# A nanobody against a DUF4440 domain-containing protein

An aspartate on a strand of the target, with two glutamates nearby, gave this site an acidic pocket. The target was a DUF4440 domain-containing protein from a Blastocatellia bacterium. Nothing was assayed: all structures and effects on binding were model predictions.

Target: MKSIFAAAALITVLSLCNLTDKLKPSANSNDRQTTTAEKENSEADREAVKNELMKLEKELTDASFAGDISVLARSIADDYVGTGADGSTQTKNQLLASTKPDKVTKSWTITDAQLVSLSKDSAVLTYVQTQLLRNGRTFRARITDTFVKRDGHWLIQAEQQTIMK

Starting nanobody: QVQLQESGGGLVQAGGSLRLSCAASGNTLLIYAMGWYRQAPGKEREFVASITDDGSTKYADSVKGRFTISRDNAKNTVYLQMNSLKPEDTAVYYCAVGKIRIFRFSEDIDYWGQGTQVTVSS

A model of the two together, with the target as the first chain:
């Protein structure tokens, strides 16, 4: 319904410009340049948000493996729900209580990051984490994080983990 | 929630042998390490032996060559064969498991059994 009404409004605007500019390709080039520049700026803004959220994820991952609860507490929403690979759930308080220095993981990487959706105050990010264990084995999981922006700060509101083979 | 059930403790003469068993049940997904700790009266709990899911083992120096840890991954069960027992081995033996933590949002909490008494008389 809104799109039909918007289409009708666009037809009215076209009557003002097109007949005088048909022989001026620069006007069409300007319109296309403007649309291309707006699309490029929107894609750049989206990429900047993805990079910001990935930086936050890496900082929180380092803090988690170090057992630094204060860093996690600042960036996890009070209404957070984590869902483990076994379908169990945990609250923010349960997550913080279980956070201790990790002695099993030698290193980790994050790959295949995708910003699935973005709005003014929410985002969904998915990625693959790979952990190299101290015994030489690797472990992989697909992680999907839901972010909310509150008081100018991105917080993780939900996380889902799926084990990959 | 992982539940651990120890068995195999008891009284034995010095130089004797015992075999401890510990079966894990419940949410056993992601169990990475299984092992044994012990605590004598008035002392801190100390590491005895551990084994990872790929069979890699680690032993406290005080038990090397006398104790052997093994694991049945299909049954989620760990065993401790204790040979050449000494009075100094007298303790409550606790089964323990560690799970792989998937980043910061895993519940990779170490789980402990209730303990089984091992008493070695001189």
């Amino acid at each position: 319904m809104k799109s039909i009404f918007a289409a009708a409004a666009l037809i009215t605007v076209l009557s003002l410009c097109n007949l005088t500019d048909k022989l001026k390709p620069s006007a069409n080039s300007n319109d296309r340049q403007t649309t291309t520049a707006e699309k490029e700026n929107s894609e750049a803004d989206r990429e900047a948000v993805k990079n910001e959220l990935m930086k936050l994820e890496k900082e929180l991952t380092d803090a988690s493996f170090a057992g630094d609860i204060s860093v996690l507490a600042r960036s996890i929403a009070d209404d957070y729900v984590g869902t483990g690979a076994d379908g169990s759930t945990q609250t923010k308080n349960q997550l913080l209580a279980s956070t201790k220095p990790d002695k099993v993981t030698k290193s980790w990487t994050i790959t295949d990051a995708q910003l699935v959706s973005l709005s003014k105050d929410s985002a969904v990010l998915t990625y693959v984490q790979t952990q190299l264990l101290r015994n030489g084995r690797t472990f992989r999981a697909r992680i999907t994080d839901t972010f909310v922006k509150r008081d100018g700060h991105w917080l993780i509101q939900a996380e889902q983990q799926t084990i990959m083979k | 929630q992982v539940q651990l059930q120890e068995s195999g403790g008891g009284l034995v003469q010095a130089g004797g042998s015992l075999r401890l068993s510990c079966a894990a049940s419940g949410n056993t997904l992601l169990i990475y390490a299984m092992g044994w700790y012990r605590q004598a009266p008035g002392k801190e709990r100390e590491f005895v032996a551990s084994i990872t899911d790929d069979g890699s083992t680690k032993y406290a120096d005080s038990v090397k060559g006398r104790f052997t840890i093994s694991r049945d991954n299909a049954k989620n069960t760990v065993y401790l064969q204790m040979n050449s027992l000494k009075p100094e081995d007298t303790a409550v033996y606790y089964c323990a498991v560690g799970k792989i933590r998937i980043f910061r949002f895993s519940e990779d909490i170490d789980y402990w059994g209730q303990g089984t008494q091992v008493t070695v008389s001189s």

Numbering is sequential along each chain, not an antibody scheme. Residues belong to the nanobody unless marked as the target's. Each mutant was built on and compared with the baseline, the best design up to that point.

## The acidic pocket and the flanking loops

The first mutant, I to L at position 100 with F to E at position 103, was predicted to bind better and became the baseline. In CDR3, L100 kept the packing against target L133 and F139. E103 still lay against target Y127 and Q129, and added hydrogen bonds to target T61, Y127 and, through its backbone, S64. These may have outweighed repulsion from nearby target E57, D145 and E159.

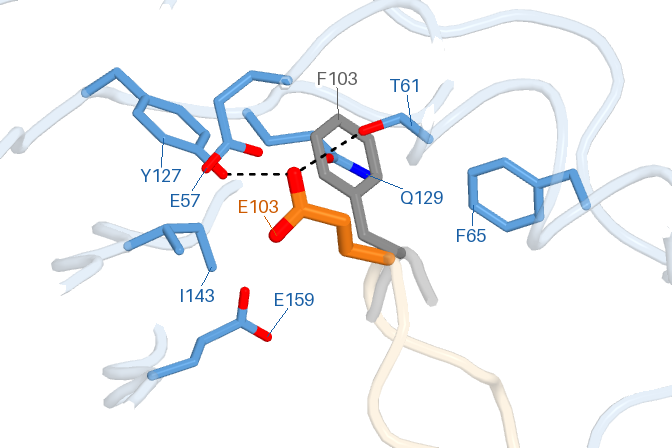
F to E at position 103, old side chain gray and new orange, with target residues including T61 and Y127 in blue. These views use one predicted model apiece and draw its polar contacts as dashes; some don't hold up in repeat predictions, and the text doesn't count them.

Combining N to V at position 27 with D to Y at position 54 gave far worse predicted binding. N27 in CDR1 had only grazed target D86 and S88, while D54 in CDR2 had rested against target R137. The mutant could not be placed reliably, leaving the cause unclear.

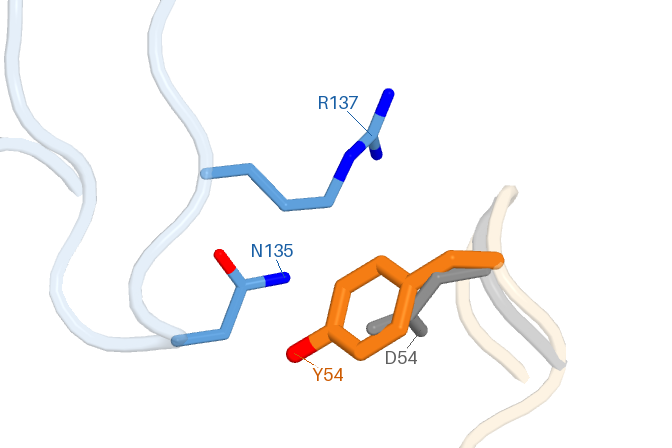
D to Y at position 54, overlaid on the baseline pose, near target N135 and R137.

A mutant carrying D to T at position 54, I to Y at position 102 and I to D at position 109 was also predicted to bind far worse. Its pose was uncertain. I102 had fitted against target A141 and Q161, where tyrosine may have been too bulky, but the residues touching target R137 and K100 had changed too.

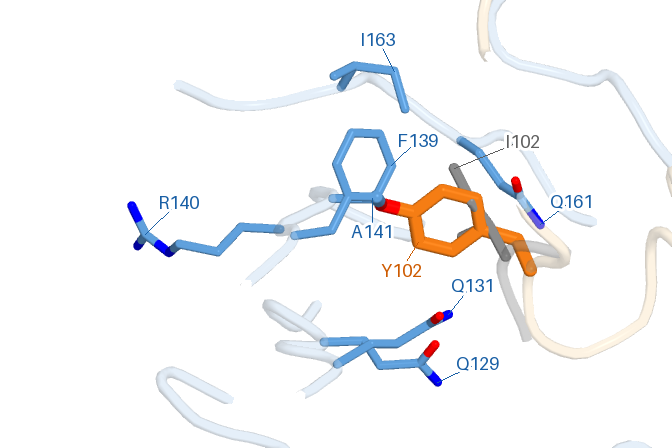
I to Y at position 102 beside target F139, A141 and Q161.

With D to S at position 53 and R to Y at position 104, the nanobody was predicted to bind far worse and found no dependable pose. D53 had formed a salt bridge with target R137, and R104 with target E57, D145 and E159. Neither neutral replacement could supply that charge pairing.

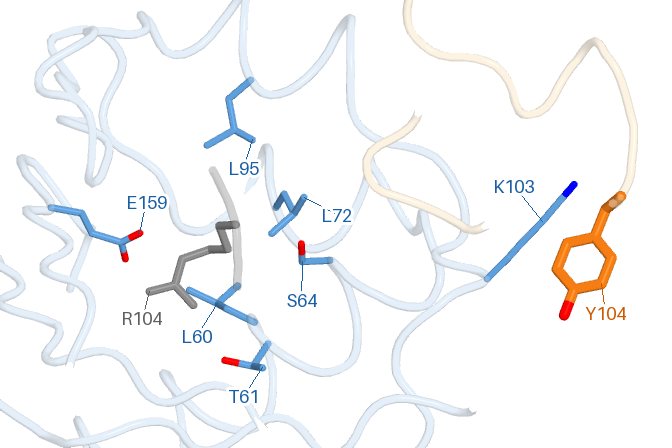
R to Y at position 104, overlaid on the baseline pose, near target T61 and E159.

Y to E at position 32 plus K to N at position 99 was predicted to bind far worse, with no clear placement. Y32 had covered target V104 and L133 and hydrogen-bonded to target N135, whereas K99 had only brushed target D86. A carboxylate probably suited that nonpolar patch poorly.

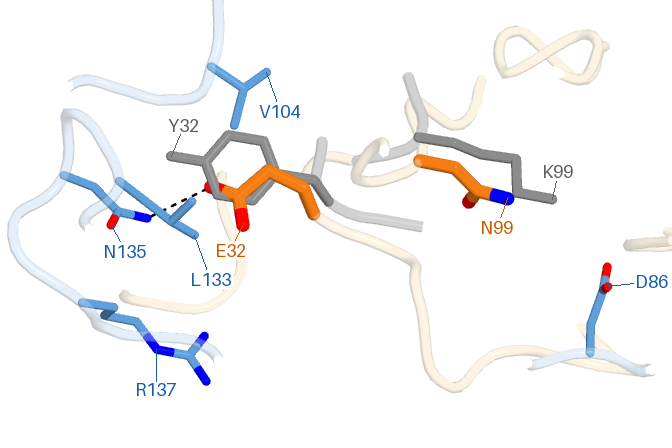
Y to E at position 32 and K to N at position 99, with target D86, V104 and L133.

R to Y at position 104, now paired with E to D at position 107, was predicted to bind worse. The complex was again unresolved. E107 had made little contact, so removing the arginine from the acidic pocket seemed the likelier cause.

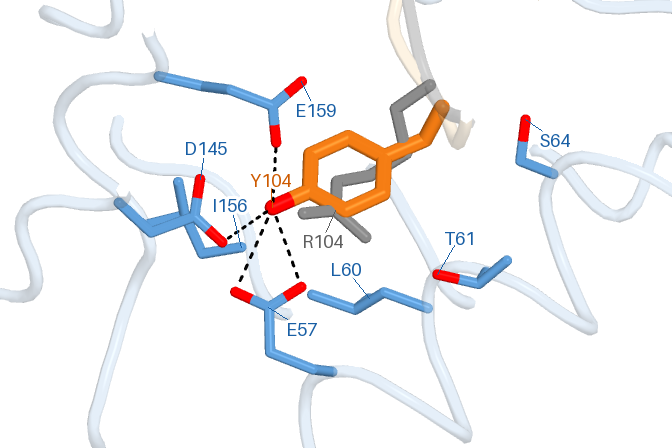
R to Y at position 104 among target E57, D145 and E159.

## The edges of CDR3 and the target's N135 loop

Predicted binding was worse after R to Y at position 101 and I to H at position 109. Tyrosine lay against target S64, F65 and D102 but lacked arginine's hydrogen bonds to the target backbone at S64 and K100. H109 lost the contact with target K100, and the E103 backbone lost its bonds to target S64 and Q131, suggesting a shifted loop.

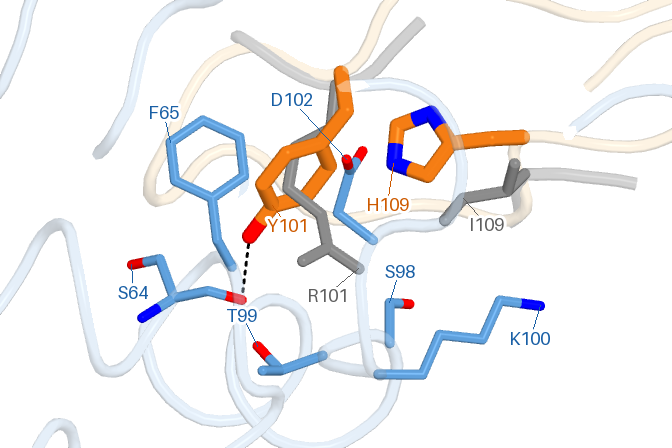
R to Y at position 101 and I to H at position 109, with target S64, F65 and K100.

The next mutant combined D to N at position 54, F to H at position 105 and E to P at position 107. It was predicted to bind better, and all three mutations were kept. N54 traded contact with target R137 for hydrogen bonds to target N135. H105 retained much of phenylalanine's packing while hydrogen-bonding to target G84, S88 and Q90, plausibly a better match for this polar strand. P107 hardly met the target. N27 and L30 also gained contacts around target D86, so no single mutation could be credited.

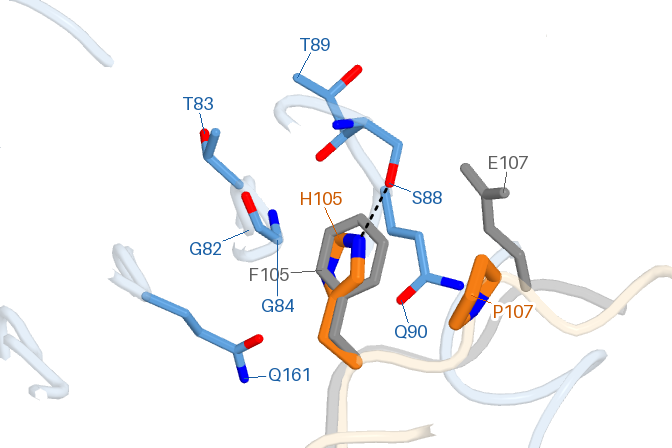
F to H at position 105 and E to P at position 107, with target G84, S88 and Q90.

Together, Y to R at position 32, T to S at position 52 and S to G at position 106 made predicted binding far worse, without a trustworthy pose. Y32 had lain across target V104, L133 and N135, and T52 had hydrogen-bonded to that asparagine. Losing the ring may have mattered, and glycine may have loosened CDR3.

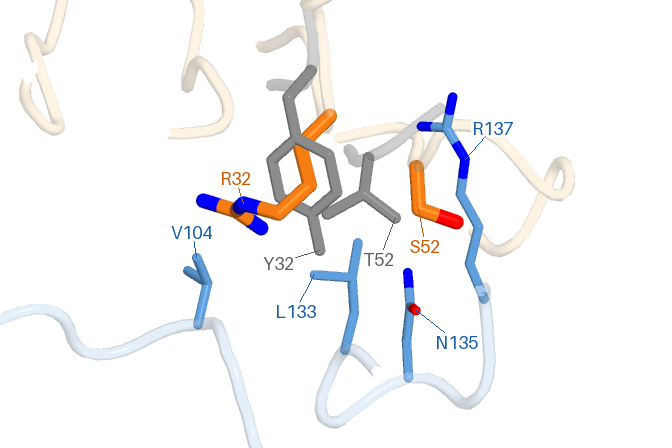
Y to R at position 32 and T to S at position 52, near target L133 and N135.

## CDR1 and the surface it shares with CDR3

A mutant with N to S at position 27, L to Y at position 29 and Y to F at position 32 was predicted to bind worse. Y29 and F32 preserved their predecessors' packing. However, S27 lost the hydrogen bond to the backbone of target D86, perhaps being too short, and I102 came away from target F139.

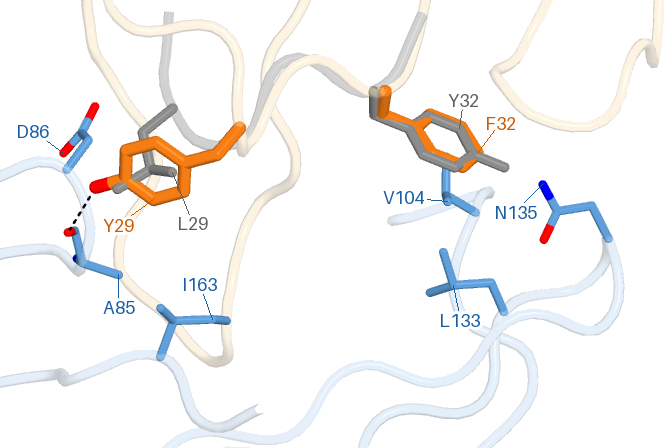
Y to F at position 32 and L to Y at position 29, with target D86, L133 and I163.

R to L at position 101 with D to Y at position 108 was predicted to bind far worse. No convincing complex emerged. Leucine could not reproduce arginine's side-chain hydrogen bonds to target S64 and K100, though a bulky ring where D108 had met target S98 could also have contributed.

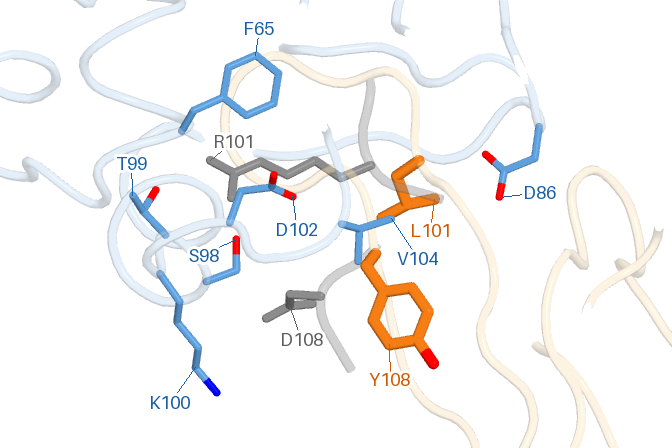
R to L at position 101 and D to Y at position 108, near target F65, S98 and K100.

Far worse binding was likewise predicted for D to Y at position 53 with L to Y at position 100, whose placement remained uncertain. The mutations removed the charged partner of target R137 and may have crowded target L133 and F139, where leucine had fitted.

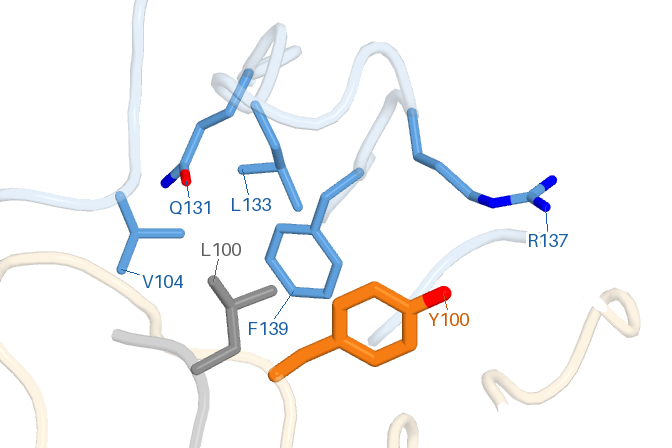
L to Y at position 100 beside target L133 and F139.

The combination of Y to I at position 32, K to E at position 99 and L to I at position 100 was predicted to bind far worse. The salt bridge from K99 to target D86 gave way to an encounter between like charges. I32 reached only target L133, and L29 and L30 lost some packing. I100 kept leucine's contacts, making it the least likely cause.

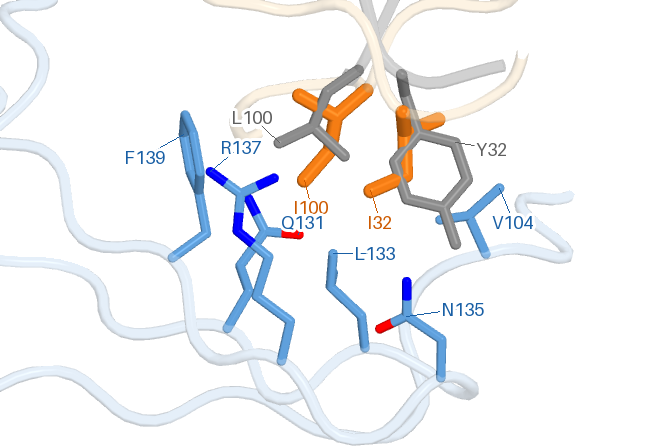
L to I at position 100 and Y to I at position 32, with target V104, L133 and F139.

## The middle of CDR3 and its surroundings

After L to F at position 29 and R to S at position 104, the nanobody was predicted to bind far worse and had no settled pose. L29 had touched target D86 and I163, while R104 had paired with target E57 and E159. As with tyrosine, the missing positive charge was a plausible explanation.

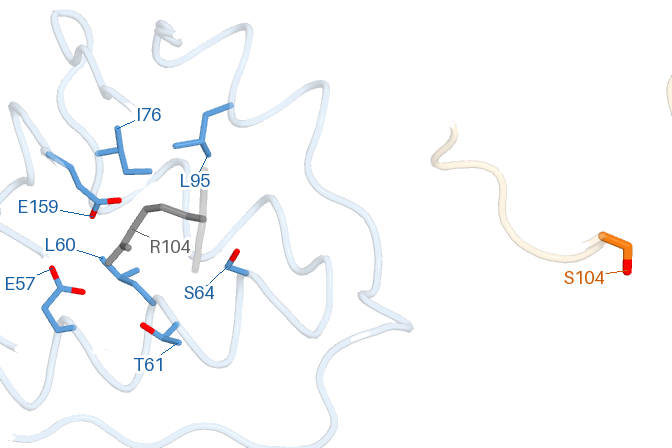
R to S at position 104, overlaid on the baseline pose, near target E57 and E159.

R to K at position 101 with I to V at position 102 was predicted to bind better and became the baseline. K101 gave up bonds to the target backbone but kept one to target S64 and packed against target F65 and D102. V102 left target A141 while staying against target F139 and Q161. The S106 backbone gained a hydrogen bond to target S98, and H105 lost one to target Q90. These mixed changes did not clearly explain the gain.

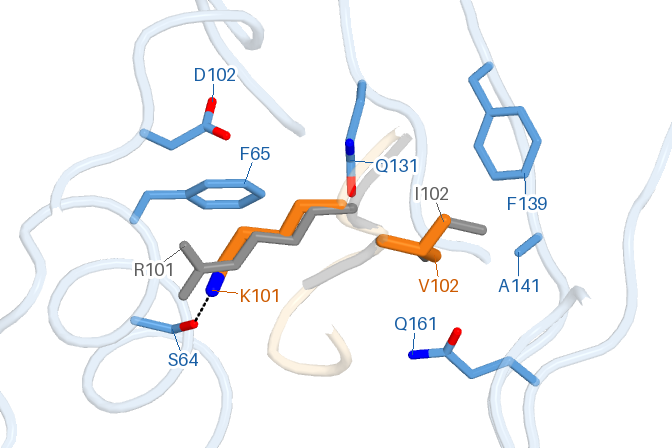
R to K at position 101 and I to V at position 102, with target S64, F65 and F139.

For Y to F at position 32 with S to W at position 56, the prediction was worse binding. F32 kept the ring's packing but, lacking a hydroxyl, lost the hydrogen bond to target N135. W56 settled against that asparagine as D53 and N54 lost contacts with it, suggesting a disturbed polar network.

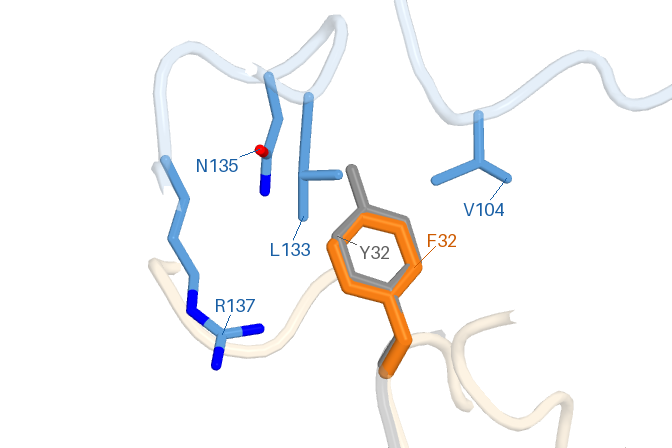
Y to F at position 32 near target V104, L133 and N135.

L to V at position 30 with V to I at position 102 was predicted to bind far worse. V30 no longer reached target F139, while I102 added packing against target A141 and I163. L29 lost target D86, and Y32 lost target N135. Because earlier baselines had tolerated I102, shortening position 30 seemed the likelier source of so large a drop.

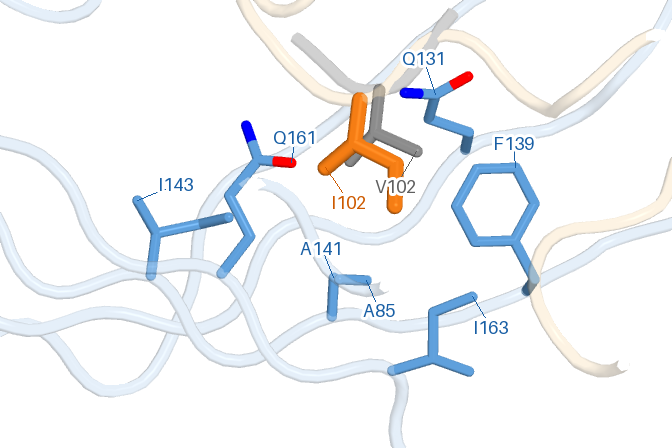
V to I at position 102 among target F139, A141 and I163.

A mutant with T to L at position 28 and E to F at position 103 was predicted to bind worse. Position 28 made no lasting contact either way. F103 packed more widely, reaching target F65, W108 and I110, but gave up the hydrogen bonds to target T61 and Y127. L29 and S106 also lost contacts. Polar bonding here appeared to be worth more than extra packing.

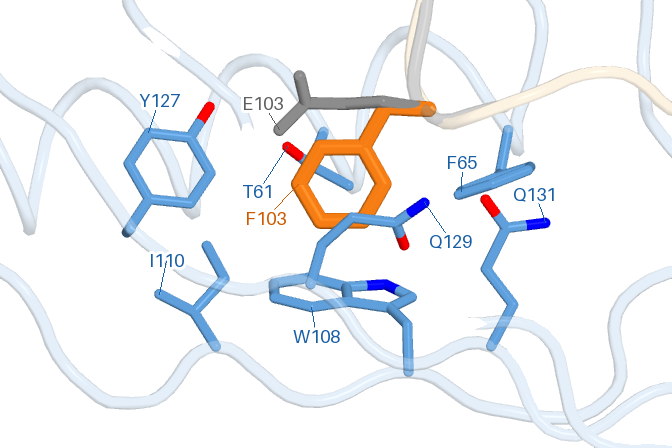
E to F at position 103 among target T61, F65 and Y127.

## The whole interface

The best design carried N54, L100, K101, V102, E103, H105 and P107. It was predicted to bind far better than the starting nanobody, with a confidently modelled interface.

Final nanobody: QVQLQESGGGLVQAGGSLRLSCAASGNTLLIYAMGWYRQAPGKEREFVASITDNGSTKYADSVKGRFTISRDNAKNTVYLQMNSLKPEDTAVYYCAVGKLKVERHSPDIDYWGQGTQVTVSS

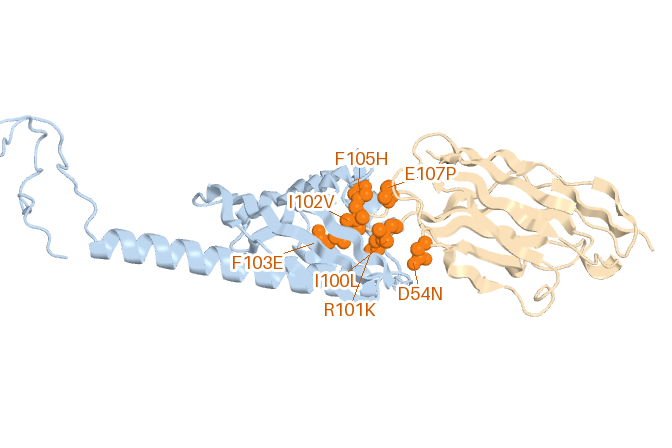
The final complex, target pale blue and nanobody pale orange, with mutated side chains as orange spheres.

The predictions favored an interface carried by CDR3, though mutations always came in groups, so individual preferences remained inferences. Position 104 called for arginine facing target E57, D145 and E159. Hydrogen-bonding side chains suited positions 103 (glutamate) and 105 (histidine). Modest aliphatic residues fitted at 100 and 102 beside target F139, with a flexible hydrogen-bond donor at 101 and a positive charge at 99 opposite target D86.

Around that core, the predictions favored leucine at 30, tyrosine at 32, aspartate at 53 for target R137, and asparagines at 27 and 54 for target D86 and N135. They disfavored designs that removed salt bridges, shortened L30, put tyrosine at 100 or 102, or traded hydrogen bonds for aromatic bulk.